# Side chains at the interface of a minibinder and a sigma factor

Target, an RNA polymerase sigma factor from Bacteroidales: MSDKELVRLASAGEMKAIEVLYSRHYDLLLNFGMKYFADIDFVKDCIQDLFVKLICSPHRFRDVMCARSWLLFSLRNIIYDRLKALKPHCSLDELPFIDMNEEYFLTTIDEGTSDEDIARRKRVMGVFCQLSGNQRMAIYLKYAKGLSHKEVAVIFDINEQSSMNMISRAIAKIRRLVGDFPILSWLFF

Starting minibinder: MSEREREDREFPRVARGFFEFLPAIFGDDPTPDERYIAFLFQRALLYYYSGDLRLLRRFRRFFRRLL

Here is the predicted structure of the unmutated complex.
């Protein structure tokens, strides 16, 4: 059964659809949460809290186009809310970036091994790390998952114009950060 | 759902996203370097948020055909 069908059934309150979504996405959610906060019991509790909230309020899936992206975003918000209770000065945009293992990204995710390729990956990682978590998630939802501005707005619980503005600011930031490096010095073989 | 079926469903969205992302960052006539930078950025997002290695490898093959 497709995620689209599961989302429809889950939004109608079908418990079996919610159970399938849990089983299907649990390992992804655990791996993702561990990148935000390296405490497995904490992350497991947050995943449980996510699905309890879904069971109690299934209408939250009503306009969801991608279950995986919504579950990841919701987990991040639950992690943030629990961390904010421990650190009351933390804003959503200041949630600690749990480092994508930079060495692993630079050397091990099936890409070329030339020094020039590694340098390009280091530059991209630098830009990636300077984006806020919300900026990265918004760009992911829009450009990697193909969501519309309206769909992104639902996920962030903001209006469509605010979603467009957030994405526009993220794009402008990427342009600025990339523009700081001379492109001709990065000749591509 | 099999890994192949998931990949076939997800990949068209990834490809469409790249064709929207690339001109959003670099405009209508990006250089080969700019295309590669955009590819690396979207791949980083896919890796960070999905971790789906089959999708990443398919996206890499797709991008290599565009060069």
């Amino acid at each position: 059964m497709s995620d689209k069908e599961l989302v429809r059934l889950a939004s109608a309150g079908e418990m079996k659809a919610i159970e399938v979504l849990y089983s299907r996405h649990y390992d992804l959610l655990l791996n993702f949460g561990m990148k935000y906060f390296a405490d497995i019991d904490f992350v497991k509790d947050c995943i449980q809290d996510l699905f309890v909230k879904l069971i109690c309020s299934p209408h939250r899936f009503r306009d969801v186009m991608c279950a995986r992206s919504w579950l990841l975003f919701s987990l991040r918000n639950i992690i943030y809310d629990r961390l904010k209770a421990l650190k009351p000065h933390c804003s959503l945009d200041e949630l600690p970036f749990i480092d994508m293992n930079e060495e692993y990204f630079l050397t091990t995710i099936d890409e070329g091994t030339s020094d020039e390729d590694i340098a390009r990956r280091k530059r991209v990682m630098g830009v990636f790390c300077q984006l806020s978590g919300n900026q990265r998630m918004a760009i992911y939802l829009k450009y990697a998952k193909g969501l519309s501005h309206k769909e992104v707005a639902v996920i962030f619980d903001i209006n469509e114009q605010s979603s467009m503005n957030m994405i526009s600011r993220a794009i402008a930031k990427i342009r600025r950060l990339v523009g700081d490096f001379p492109i001709l010095s990065w000749l591509f073989f | 759902m099999s890994e192949r079926e998931r990949e076939d469903r997800e990949f068209p969205r990834v490809a469409r996203g790249f064709f929207e992302f690339l001109p959003a960052i670099f405009g209508d006539d990006p250089t080969p370097d700019e295309r590669y930078i955009a590819f690396l950025f979207q791949r980083a997002l896919l890796y960070y948020y999905s971790g789906d290695l089959r999708l990443l490898r398919r996206f890499r093959r797709f991008f290599r055909r565009l060069l």

The site is mostly helical. Target Val124, Phe128, Ile139, Ile171 and Ile174 offer nonpolar surface, with charged residues such as Asp110, Arg120 and Lys145 nearby. The 67-residue binder engages it mainly through the first two of its three helices.

Every structure and outcome here is computed, and no binding has been measured. Each candidate is made from the running best and replaces it only if it ranks higher.

## Around target Lys145 and Ile109

Is the Arg13→Ile candidate predicted to bind more strongly or more weakly than the starting design?

Prediction: More strongly. In helix 1, Arg13 only grazes target Tyr143, Ala144 and Lys145, whereas isoleucine rests against Lys145. It probably suits the lysine's hydrocarbon stem better than another positive charge does. The change is kept.

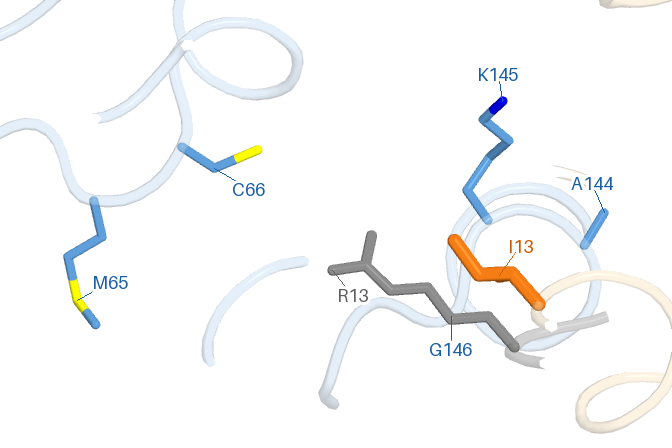
Arg13→Ile beside target Ala144 and Lys145, with the old side chain gray, the new one orange and target residues blue. Only one of the repeated predictions is pictured each time, with dashes for its possible hydrogen bonds; only those that persist from model to model count as bonds in the text.

Is the modelled interaction likely to be reinforced by Arg43→Val + Leu56→Ile?

Prediction: Yes, likely reinforced. Position 43, in helix 2, trades contact with target Ile109 for Phe105, and position 56, in helix 3, begins to brush Ile109. Valine may suit this nonpolar patch better than arginine, though neither change is tested alone. Both carry forward.

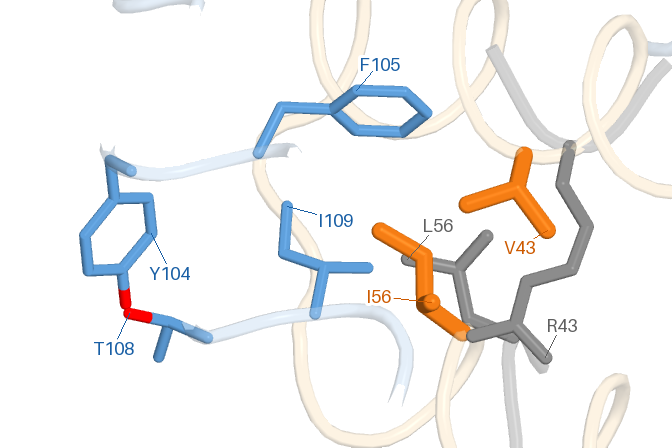
Arg43→Val + Leu56→Ile near target Phe105 and Ile109.

## The nonpolar center and target Tyr143

Good or bad for predicted binding: Phe21→Tyr + Leu45→Met?

Prediction: Bad. Phe21, in helix 1, touches target Ile139, Tyr143, Ile171 and Ile174, but tyrosine keeps only Tyr143, perhaps because its hydroxyl fits poorly among isoleucines. Met45, in helix 2, retains leucine's contacts with target Phe128, Ile139 and Tyr140.

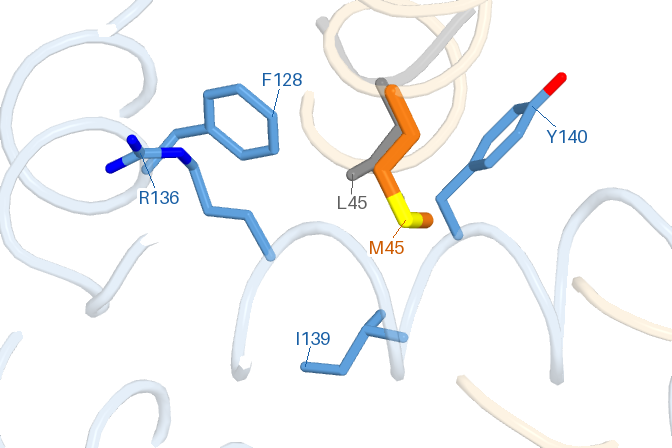
Leu45→Met among target Phe128, Ile139 and Tyr140.

Does Arg6→Lys + Phe41→Trp compromise expected binding relative to the running best?

Prediction: Yes, it does. Lys6, in helix 1, preserves a salt bridge to target Asp27. Trp41, in helix 2, meets the same target residues as phenylalanine: Val124, Val127, Phe128, Leu131 and Ile174. Binder Phe21 loses target Ile139, however, so the larger ring may disturb its neighbors.

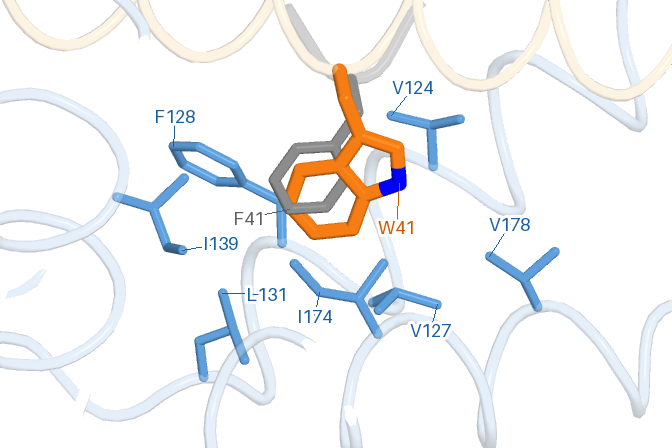
Phe41→Trp with target Val124, Phe128, Ile139 and Val178.

With Phe41→Trp alone, would the binder be expected to hold the target more firmly?

Prediction: No, far less firmly. The ring again keeps its partners, while binder Tyr36 loses a hydrogen bond to target Asp110 and binder Leu53 leaves target Tyr104. Tryptophan may be too bulky, but the contacts do not explain why it fares worse alone.

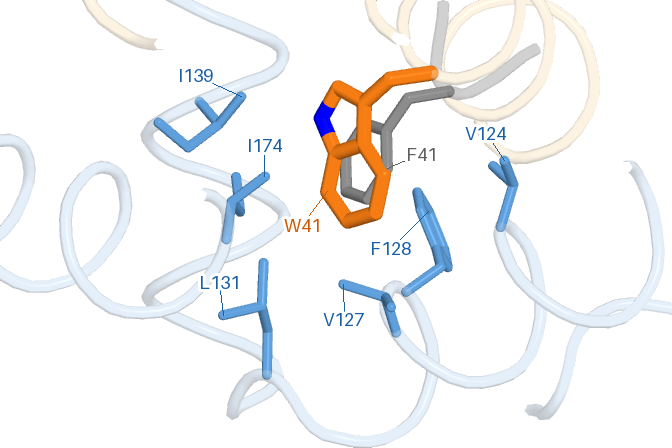
Phe41→Trp among target Val127, Phe128, Leu131 and Ile174.

Does Ile13→Ala + Gly17→Asp impair predicted binding?

Prediction: Yes, severely. Ala13 no longer reaches target Lys145, and binder Glu10 loses its salt bridge to that lysine. One helical turn along, Asp17 presses against target Tyr143 and Ala144, where glycine made little contact. Lost packing, a crowded carboxylate or both could be responsible.

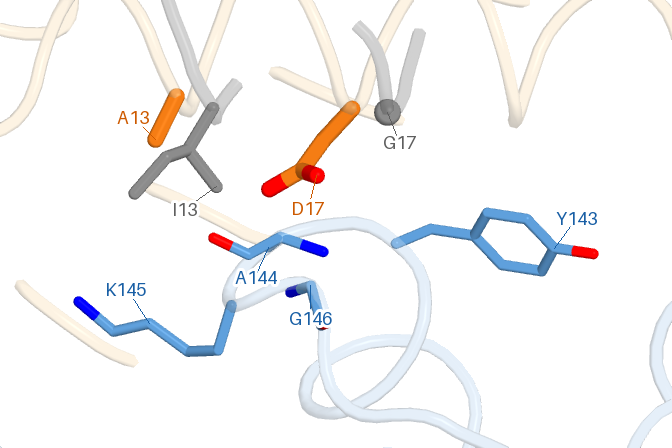
Ile13→Ala + Gly17→Asp beside target Tyr143, Ala144 and Lys145.

Is Phe21→Thr + Phe41→Val modelled as a stronger or weaker binder than the running best?

Prediction: Much weaker. Thr21 keeps only target Tyr143, and Val41 scarcely reaches target Val124 and Phe128. These short side chains probably leave empty the space that the rings fill.

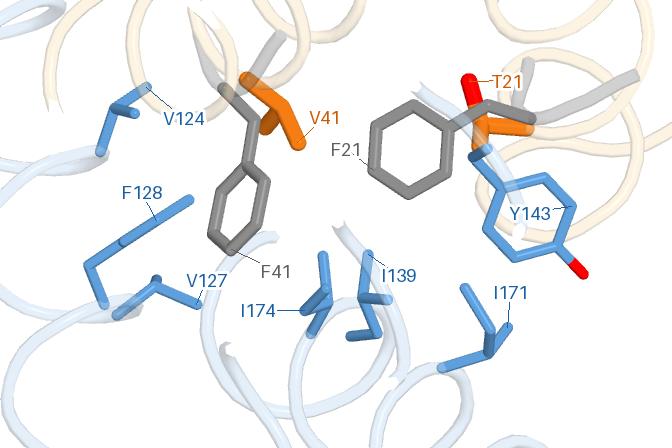
Phe21→Thr + Phe41→Val with target Val124, Phe128, Tyr143 and Ile171.

Is Glu20→Gln + Phe21→Tyr likely to reinforce the computed interaction?

Prediction: No, it likely undermines it. Gln20 lies against target Tyr143 as glutamate does, while Tyr21 again gives up target Ile139, Ile171 and Ile174. The repeated loss points toward tyrosine, although no candidate isolates it.

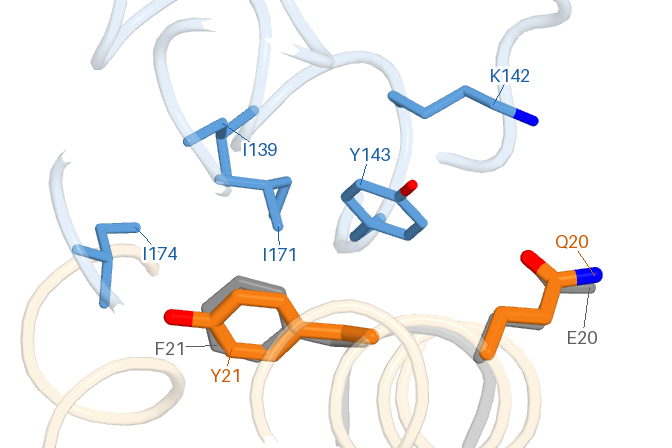
Glu20→Gln + Phe21→Tyr near target Ile139, Tyr143, Ile171 and Ile174.

Is Phe41→Gln + Leu45→Asp good or bad for expected binding?

Prediction: Very bad. The binder cannot be placed reliably, so its new contacts are unknown. Both original side chains touch target Phe128 and its nonpolar neighbors, where burying an amide and a charge would presumably be costly.

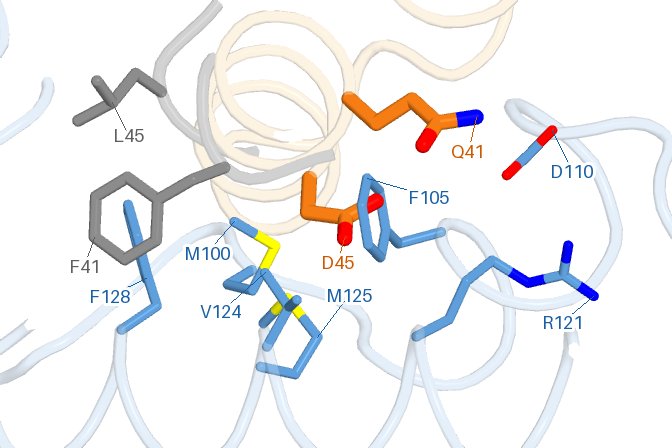
Phe41→Gln + Leu45→Asp laid onto the earlier design's pose, with target Phe105, Val124 and Phe128.

## Beside target Arg175 and Ala144

Does Ile25→Val + Gln42→Met compromise predicted binding?

Prediction: No, it is an improvement. Val25, in helix 1, keeps target Ile171 and a backbone hydrogen bond to Arg175, and leans on Arg175 in place of Ile174. In helix 2, Met42 replaces a hydrogen bond to the backbone of target Tyr143 with packing against Tyr143 and Ala144, which may favor a nonpolar partner. The pair joins the running best.

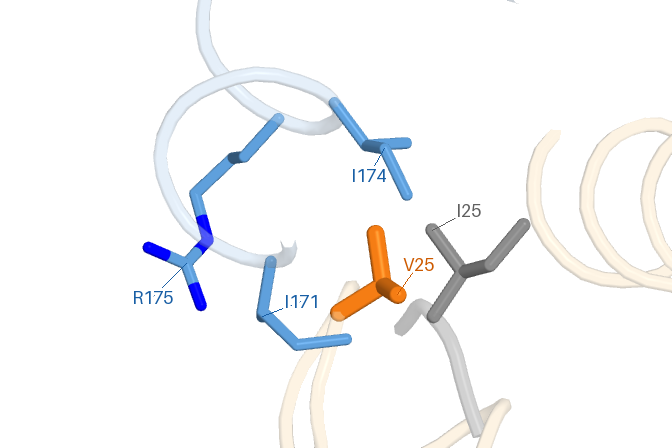
Ile25→Val beside target Ile171, Ile174 and Arg175.

## Around target Phe105 and Phe128

With Ala44→Leu + Tyr47→Lys, would the modelled binder grip more firmly?

Prediction: No, about as firmly as before. In helix 2, Leu44 adds target Met100, Val124 and Met125 to alanine's Phe105 and Phe128. Lys47 keeps target Tyr104 but exchanges Met100 and Ile109 for Thr108. A gain and a loss may cancel, and neither change is kept.

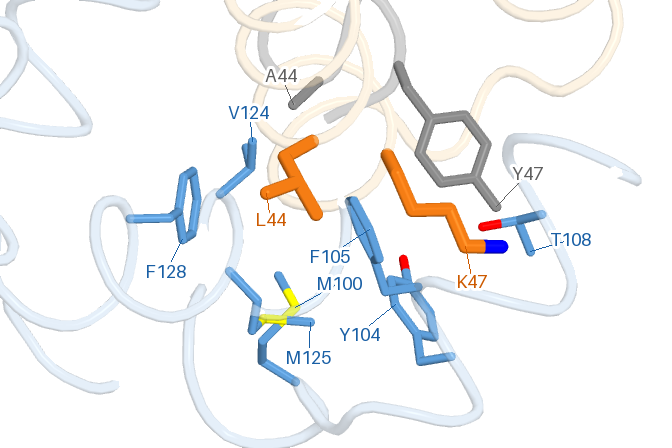
Ala44→Leu + Tyr47→Lys with target Met100, Tyr104, Thr108 and Phe128.

Is Ala44→Leu + Tyr49→Phe expected to impair binding?

Prediction: No, binding is left intact. Leu44 makes the same added contacts. Phe49, also in helix 2, retains target Arg136, Met137 and Tyr140 and gains Lys35, but has no hydroxyl to bond with the Met137 backbone. The running best stands.

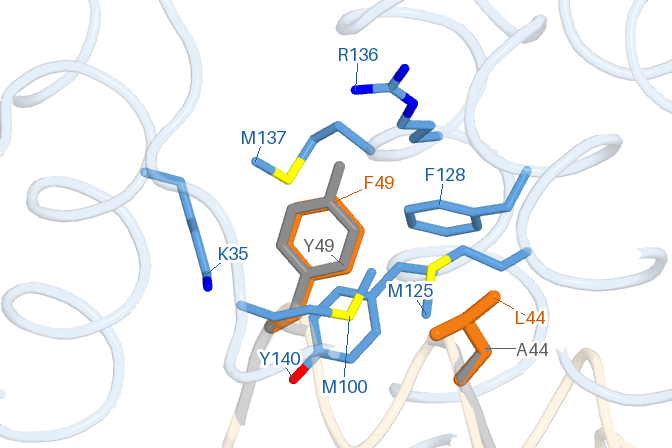
Ala44→Leu + Tyr49→Phe near target Lys35, Phe128 and Met137, with the old binder laid onto the new pose.

Does Asp33→Glu + Val43→Gly + Ala44→Leu + Leu46→Ile give a stronger or weaker predicted binder?

Prediction: Stronger. With these helix 2 changes the binder shifts on the target. Gly43 gives up target Ile109, which binder Phe39 now meets, and Leu44 lies against target Glu102, Phe105, Leu106 and Phe128. Glu33 keeps a salt bridge to target Arg120, loses one to Arg123 and escapes the like charge of Glu116, while Ile46 makes only glancing contact. Glycine may make room for leucine to settle differently, but the credit belongs to the set, which carries forward.

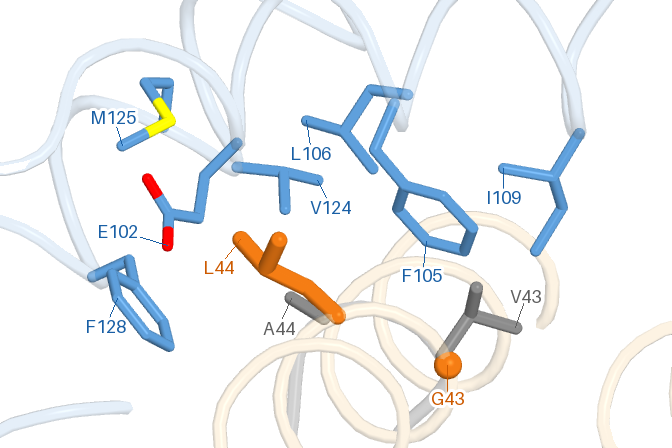
Val43→Gly + Ala44→Leu near target Glu102, Phe105 and Leu106, with the old binder laid onto the new pose.

## Along target Ile109 and Arg120

Is the predicted interaction reinforced by Phe21→Leu + Leu40→Phe?

Prediction: No, likely undermined. Leu21 keeps only target Tyr143, so nonpolar character alone seems insufficient. Phe40, in helix 2, gains target Phe105, Arg121 and Met125 but leaves Arg120, and binder Leu44 moves off target Glu102 and Leu106. Either change could carry the cost.

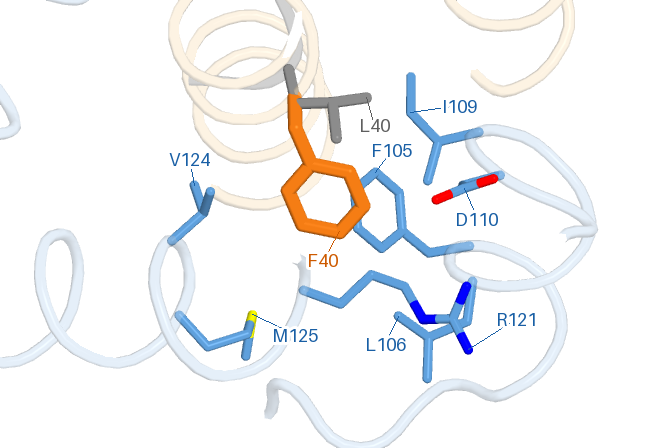
Leu40→Phe among target Phe105, Ile109, Arg121 and Met125.

Good or bad for computed binding: Glu5→Phe + Ile37→Pro + Ile56→Val + Arg60→Lys?

Prediction: Bad. Position 5, in helix 1, has no lasting target contact either way. In helix 3, Val56 keeps target Phe105, and Lys60 keeps the salt bridge to target Glu111. Pro37 trades target Arg123, Val124 and Val178 for Arg120, whose salt bridge to binder Glu33 disappears. Proline, lacking a backbone NH, may distort helix 2, though it is not tested alone.

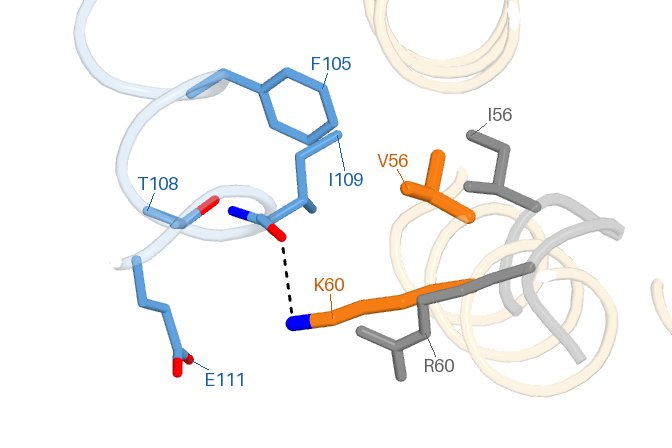
Ile56→Val + Arg60→Lys near target Phe105, Ile109 and Glu111.

## The whole interface

The best design, predicted to be far better than the start, carries Arg13→Ile + Ile25→Val + Asp33→Glu + Gln42→Met + Arg43→Gly + Ala44→Leu + Leu46→Ile + Leu56→Ile.

Final sequence: MSEREREDREFPIVARGFFEFLPAVFGDDPTPEERYIAFLFMGLLIYYYSGDLRLIRRFRRFFRRLL

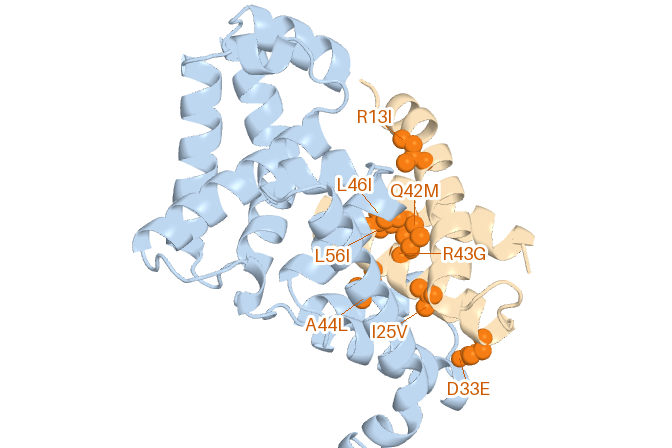
The final complex, with the target pale blue, the binder pale orange and side chains that differ from the start as orange spheres.

The predictions favor a closely fitted nonpolar core: binder Phe21 against target Ile139, Ile171 and Ile174, with binder Phe41 and Leu45 around target Phe128. Beyond it, they favor binder Ile13 beside target Lys145 and, as parts of combined changes, nonpolar Val25 and Met42 and a small, uncharged residue at 43 next to Leu44. Binder Glu10, Glu33 and Arg60 supply modelled salt bridges to target Lys145, Arg120 and Glu111, respectively.

The clearest single change to avoid is tryptophan at binder position 41. In combinations, the predictions also disfavor replacing Phe21, putting small or polar residues in the core, pairing Ala13 with Asp17, and placing proline at 37.